Biochemist: How does a small helical protein grip a surface where greasy isoleucines lie among charged and hydroxyl-bearing side chains? It has to cover the hydrocarbon without stranding the polar groups. That is the problem posed by this RidA family protein.

The target sequence is MTHQAKFSMVDAAPTPVGPFSHAAEADGWVFLTGQMPTHPDDDNAPLPDGIAAQTRRVMDNLIIVLTGLGLTLDHVVSVRIFLTEFKRDYDAMNAVYRSYFAPKPLPARTCIGVTALARDALVEIDFVARRP

The starting minibinder is GEEEEEDEELLRILEEPANDPEARRRKVRELIRLFRRQGQPAAVQQLEAAERSGSPKFVEAVFQALVRMLREQ

Computed backbone of the complex, before any changes:
């Protein structure tokens, strides 16, 4: 058998902001695309104001993708977080992010500052998940 | 036992009609209360995300995920 990746779209998840699938999966490893704080039902809606609301929307968008794949936050093993205003926004982003995982063990994580994100977003997050 | 009673309560709630936005919101909140009592934070986070979204498609996706979970136990 070839170990070809399966590419998935989740109907309830936001329209991709670029040319990508919502997820790719191979051998029980599930790679979720980076999510922006876009509205899941209206690609033209303005982004929420501020890093706390944007982080919440991004996490919720990732949960939509997980849900469509039959997964939950308990299956997330690795997280990448990209911030356009790292020094300003890190603590407030973390407060929101932490609320989704406490009190359970935290996934591995990388968090870095970047020059810009699509749609002038303040934050983008992606997940790697593992099927049980 | 307690697990069987909890599964019966979950199924009862999932079978409630949710034909309008108000009924749908009540069903989501009833499920949140159930899963909080059971100490099931991932399910609570899914339902709270669905409630925050205002998306009927996401709410329905969560209901379907819960039905699948009951069937696959």
């Amino acid at each position: 058998m070839t170990h070809q990746a399966k590419f998935s779209m989740v109907d309830a998840a936001p329209t991709p902001v670029g040319p990508f699938s919502h997820a790719a999966e191979a051998d029980g490893w599930v790679f979720l695309t980076g999510q922006m704080p876009t509205h899941p039902d209206d690609d033209n809606a303005p982004l929420p104001d501020g890093i706390a609301a944007q982080t919440r929307r991004v996490m919720d968008n990732l949960i939509i993708v997980l849900t469509g794949l039959g997964l939950t936050l308990d299956h997330v093993v690795s997280v990448r977080i990209f911030l356009t205003e790292f020094k300003r926004d890190y603590d407030a982003m973390n407060a929101v992010y932490r609320s989704y995982f406490a009190p359970k063990p935290l996934p591995a994580r990388t968090c870095i500052g970047v020059t810009a994100l699509a749609r002038d977003a303040l934050v983008e997050i992606d997940f790697v998940a593992r099927r049980p | 036992g307690e697990e069987e009673e909890e599964d019966e309560e979950l199924l009862r709630i999932l079978e409630e009609p949710a034909n309008d936005p108000e009924a749908r919101r009540r069903k989501v909140r009833e499920l949140i209360r159930l899963f909080r009592r059971q100490g099931q934070p991932a399910a609570v986070q899914q339902l709270e995300a669905a409630e925050r979204s205002g998306s009927p498609k996401f709410v329905e996706a969560v209901f379907q995920a819960l039905v699948r979970m009951l069937r696959e136990q």

Structural biologist: The binder's third and fourth helices face a largely helical site, including target D60, I63, I64 and T67, with loops at its edges. All structures and changes in binding here are computed, not measured.

Biochemist: Suppose the binder carries R52→Y, in helix 3. Is it predicted to bind more poorly?

Structural biologist: Yes, more poorly. Tyrosine still rests against target R56, but loses arginine's salt bridge to D60 and hydrogen bond to Y100. Those apparently outweigh the cost of placing two positive charges close together. Arginine stays.

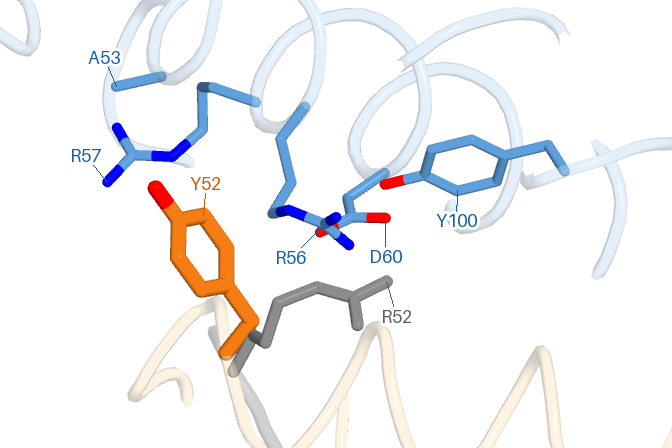
R52→Y near target R56, D60 and Y100, with the old side chain gray, the new one orange and target residues blue. Throughout, dashed lines are the polar contacts of just the one model drawn; some don't hold up in repeat predictions, and the text doesn't count them.

Biochemist: Does A61→L, in helix 4, enhance predicted binding?

Structural biologist: Yes, it does. Alanine only grazes target T67, whereas leucine lies against both T67 and G68. Glycine has no side chain, which probably leaves room for leucine to bury its hydrocarbon. This becomes the working design.

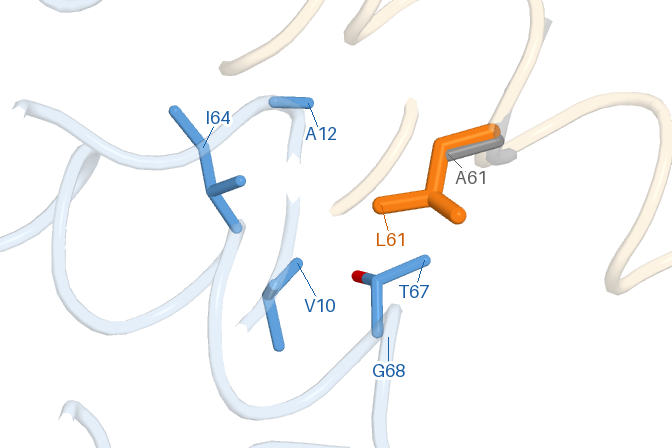
A61→L near target I64, T67 and G68.

Biochemist: Does Q46→N with P56→R gain or lose predicted affinity against that working design?

Structural biologist: It loses, so neither is kept. Q46, in helix 3, hydrogen-bonds to target T67; asparagine, one carbon shorter, only brushes it. At the start of helix 4, proline and arginine alike hardly reach target D41. The lost bond is a plausible cause, though the substitutions aren't separated.

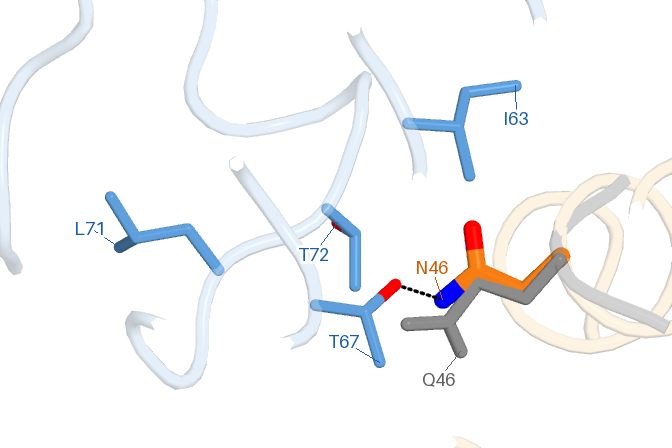
Q46→N near target I63, T67 and T72.

Biochemist: Suppose Q46→N comes with L61→A instead. Is that a poorer binder in the model?

Structural biologist: Yes, much poorer. The hydrogen bond to target T67 disappears again, along with leucine's packing on T67 and G68. Binder F58 settles against T67, apparently without compensating. We keep Q46 and L61.

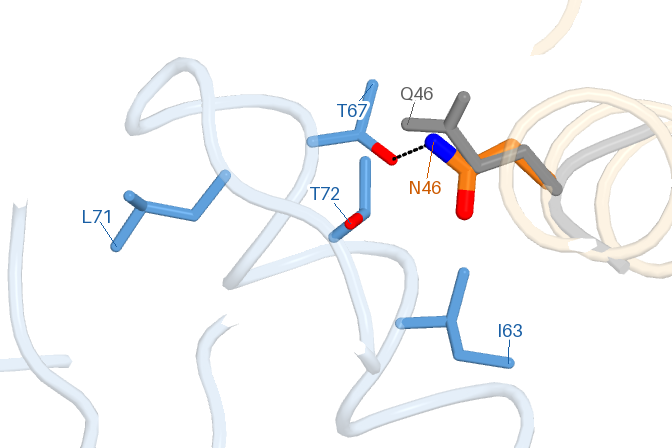
Q46→N near target I63, T67 and L71.

Biochemist: Is computed binding enhanced by R52→D?

Structural biologist: No, it is greatly diminished. Aspartate might seem suited to target R56, but it makes no lasting contact. The salt bridge is gone, and a negative charge near target D60 is probably unwelcome.

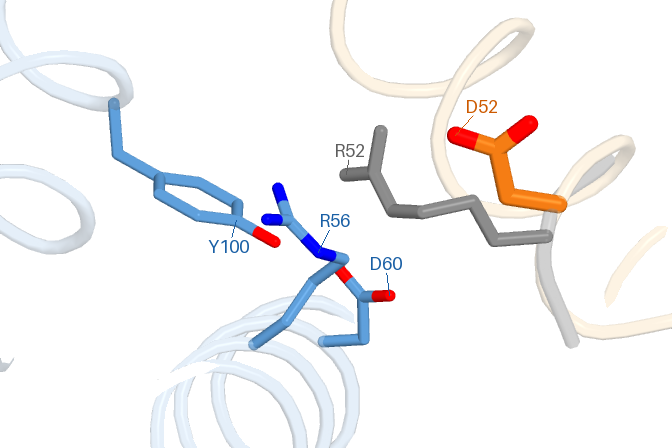
R52→D near target R56, D60 and Y100.

Biochemist: Do Q46→E and S55→I together gain or lose predicted affinity?

Structural biologist: They lose heavily. Glutamate preserves the hydrogen bond to target T67. In the binder's loop, isoleucine trades serine's hydrogen bond to target D41 for packing on P40 and D41. Covering a carboxylate with hydrocarbon could be costly, as could the new charge at 46. Both are dropped.

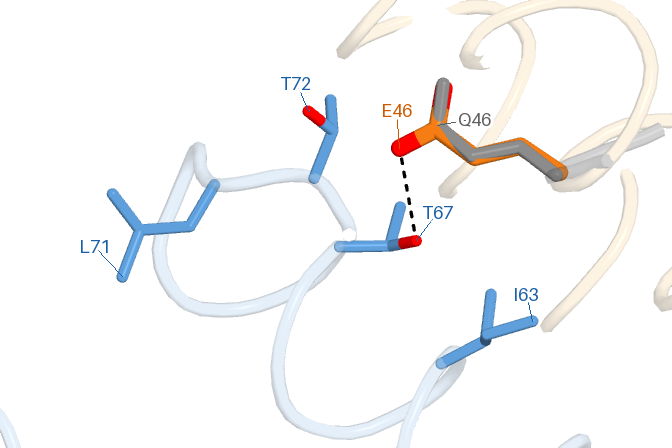
Q46→E near target I63, T67 and T72.

Biochemist: Suppose we have P56→M. Does predicted binding suffer?

Structural biologist: No, it is about as good as before. Proline scarcely meets target D41, and methionine finds no steady partner, so there seems little to lose or gain. Proline remains.

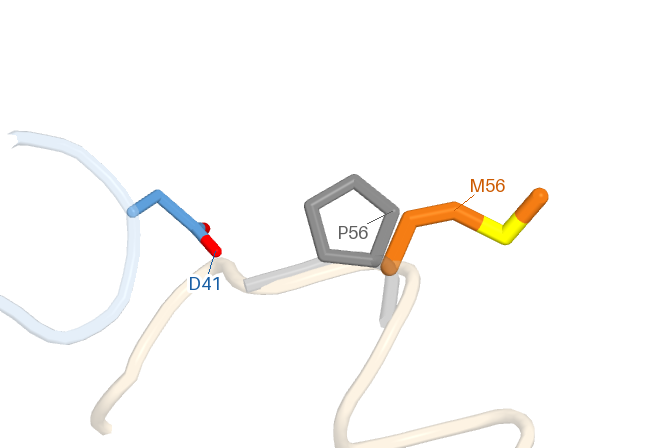
P56→M near target D41.

Biochemist: Does Q45→H, in helix 3, enhance modelled binding?

Structural biologist: No, it is essentially unaltered. Glutamine skims target L73, S99 and Y100 here; histidine packs against L73 and Y100 and hydrogen-bonds to the backbone of S99 and Y100. The richer contacts bring no evident benefit, and Q45 stays.

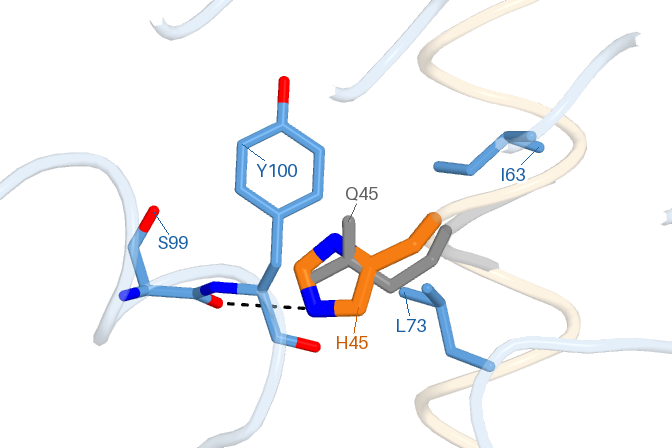
Q45→H near target L73, S99 and Y100.

Biochemist: Is predicted affinity gained or lost with Q45→L plus R52→D?

Structural biologist: Lost, and the pair is discarded. Leucine nestles against target L73 and Y100, but aspartate again forfeits the D60 salt bridge. The drop is smaller than with R52→D alone, hinting that leucine's packing offsets some damage.

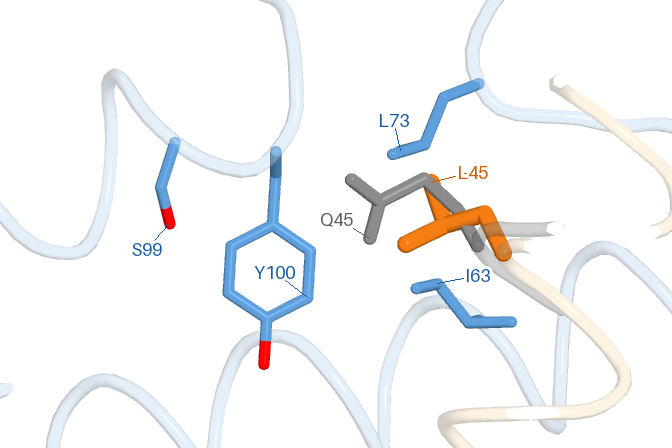
Q45→L near target I63, L73 and Y100.

Biochemist: Suppose the next step brings Q46→Y and R52→L. Is a poorer binder expected?

Structural biologist: Yes, far poorer. The pair replaces the binder's partners for target T67 and D60, but the resulting complex is too uncertain to describe new contacts or divide the blame. The working design stands.

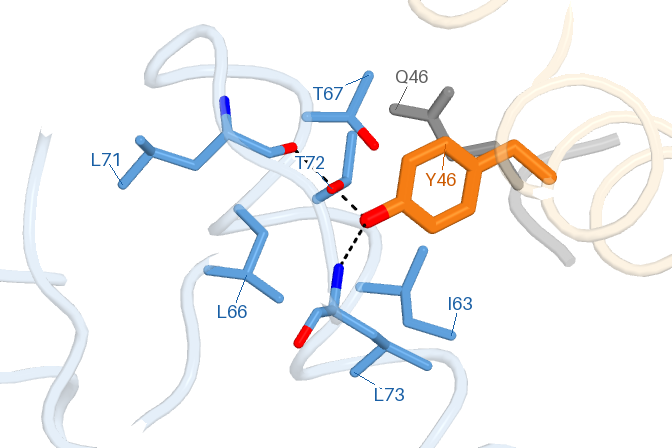
Q46→Y near target I63, T67 and L71.

Biochemist: Do P41→H and M69→Q enhance predicted binding?

Structural biologist: Yes, and both are carried forward. Early in helix 3, proline has no steady contact, whereas histidine hydrogen-bonds to the backbone of target Y100 and lies against F101 and A102. Position 69, in helix 4, has no regular target partner either way. Histidine is the likelier contributor, though it is never tried alone.

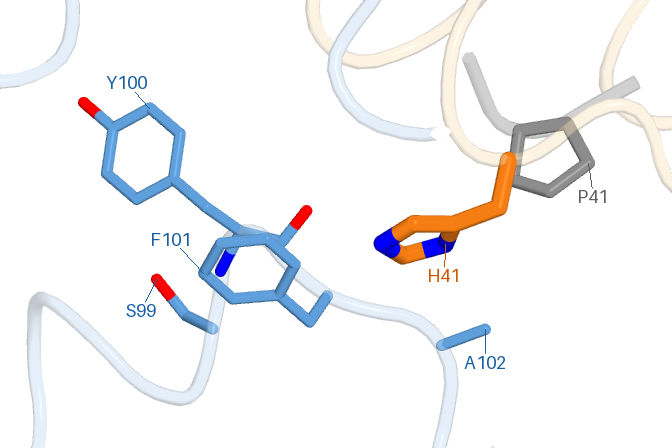
P41→H near target Y100, F101 and A102.

Biochemist: Does the new working design gain or lose computed affinity with A42→L and L61→G?

Structural biologist: It loses, so we keep neither. Leucine at 42, in helix 3, adds target T72 to alanine's contact with D74. But glycine gives up the packing on target T67 and G68 and may loosen helix 4. Binder H41 also loses its hydrogen bond and its contact with target A102.

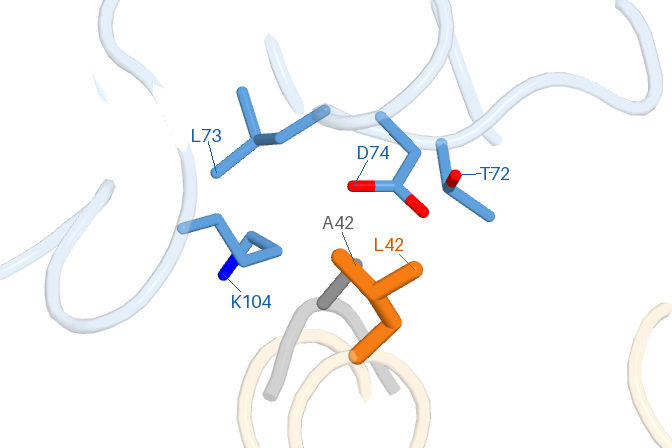
A42→L near target T72, L73 and D74.

Biochemist: Suppose S55→E and K57→L are present. Is the binder predicted to be poorer?

Structural biologist: Yes, by a wide margin. Serine hydrogen-bonds to target D41, while K57, in helix 4, forms a salt bridge with D11 and touches A12. Adding an acid and removing a base near two aspartates looks unfavorable, but that is inference, since no reliable placement emerges. Both are rejected.

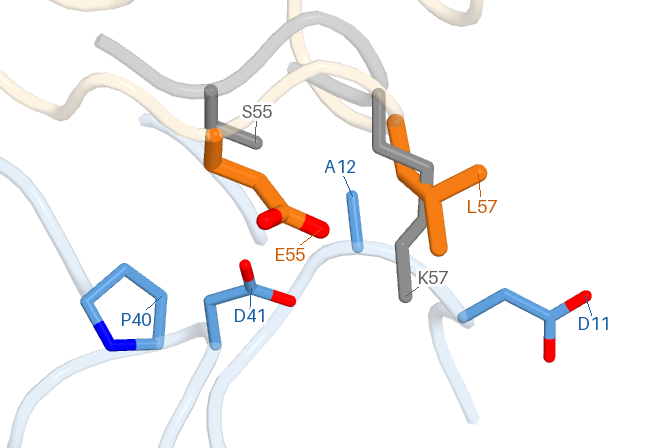
S55→E and K57→L near target D11, A12, P40 and D41.

Biochemist: Is modelled binding enhanced by E48→L with F58→V?

Structural biologist: Yes, and both enter the working design. In helix 4, phenylalanine covers target I63 and I64, while valine meets only I64. Position 48, in helix 3, has no steady target contact before or after. The contacts don't explain the gain; an easier fit or a steadier helix is conceivable.

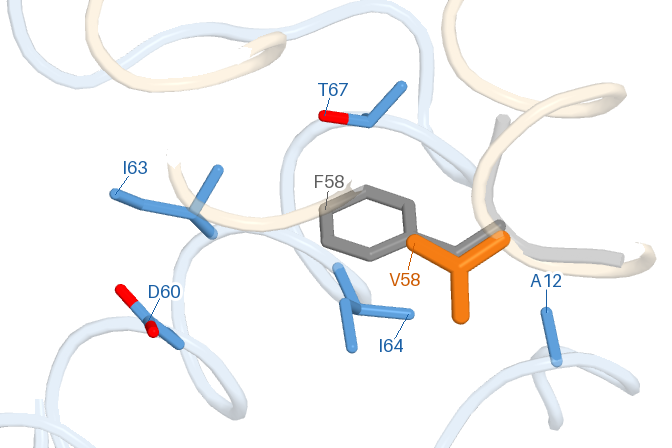
F58→V near target I63, I64 and T67.

Biochemist: Do V28→L and E51→L gain or lose predicted affinity?

Structural biologist: Neither. These positions, in helices 2 and 3, make no lasting target contact with old or new side chains, which probably explains the indifference. They aren't adopted.

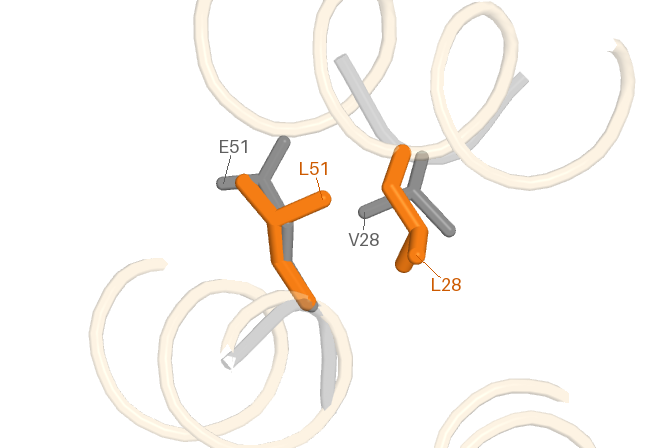
V28→L and E51→L, with no target residue close enough to draw.

Biochemist: Suppose S53→A ends helix 3. Is predicted binding poorer?

Structural biologist: No, much the same. Both side chains merely graze target H39 and P40, so the hydroxyl seems to contribute little. Serine stays.

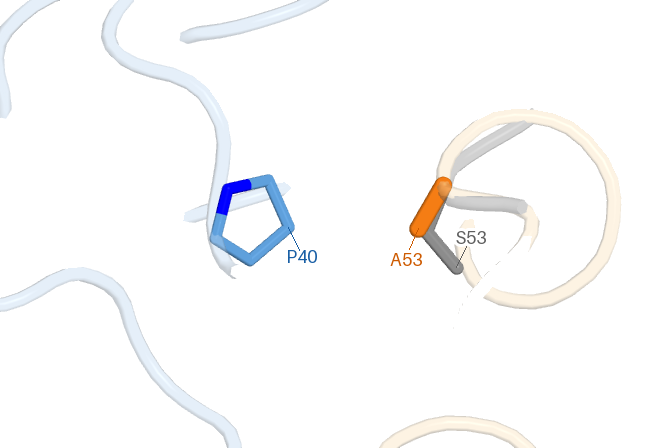
S53→A near target P40.

Biochemist: Do H41→Y and A42→L enhance computed binding?

Structural biologist: No, it is essentially unchanged. Tyrosine exchanges histidine's contact with target A102 for P103, K104 and a hydrogen bond to D74. Leucine extends alanine's contact with target T72 to L73 and D74, while binder Q45 loses L73. These trades may cancel, and neither substitution is kept.

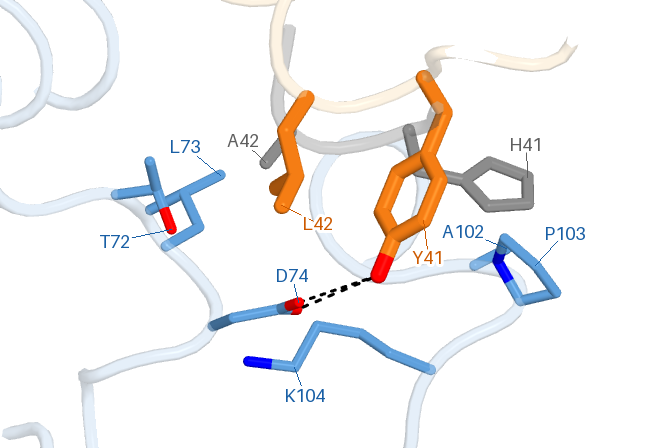
H41→Y and A42→L near target T72, D74, A102 and P103.

Biochemist: Which design comes out best overall?

Structural biologist: The one carrying P41→H, E48→L, F58→V, A61→L and M69→Q. It is predicted to bind far better than the start, with a confidently modelled interface.

Its sequence is GEEEEEDEELLRILEEPANDPEARRRKVRELIRLFRRQGQHAAVQQLLAAERSGSPKVVELVFQALVRQLREQ

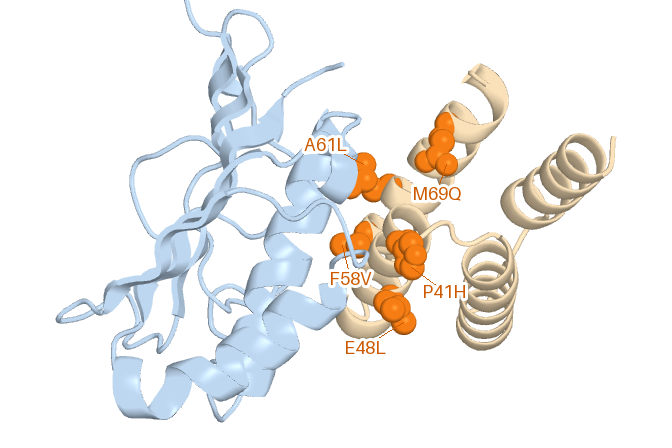
The final complex, with the target pale blue, the binder pale orange and side chains that differ from the start as orange spheres.

Biochemist: So what does this target want from a binder?

Structural biologist: The predictions favor a nonpolar center bordered by matched polar groups. Binder A49 sits against target D60 and I63, V58 against I64, and L61 against A12, I64, T67 and G68. Leucine at 61 is the one gain traced to a single substitution, while valine suffices at 58.

Around that center, they favor arginine at 52 for target D60 and Y100. They also support glutamine at 46 for target T67, serine at 55 for D41 and lysine at 57 for D11, although those three are only changed in pairs. The edge is more forgiving: glutamine or histidine serves at 45, against target L73 and Y100, and histidine at 41 reaches A102.

The things to avoid are shrinking position 61, shortening 46, and putting acidic or greasy side chains where polar ones meet the target's aspartates. Extra contacts alone don't guarantee better predicted binding.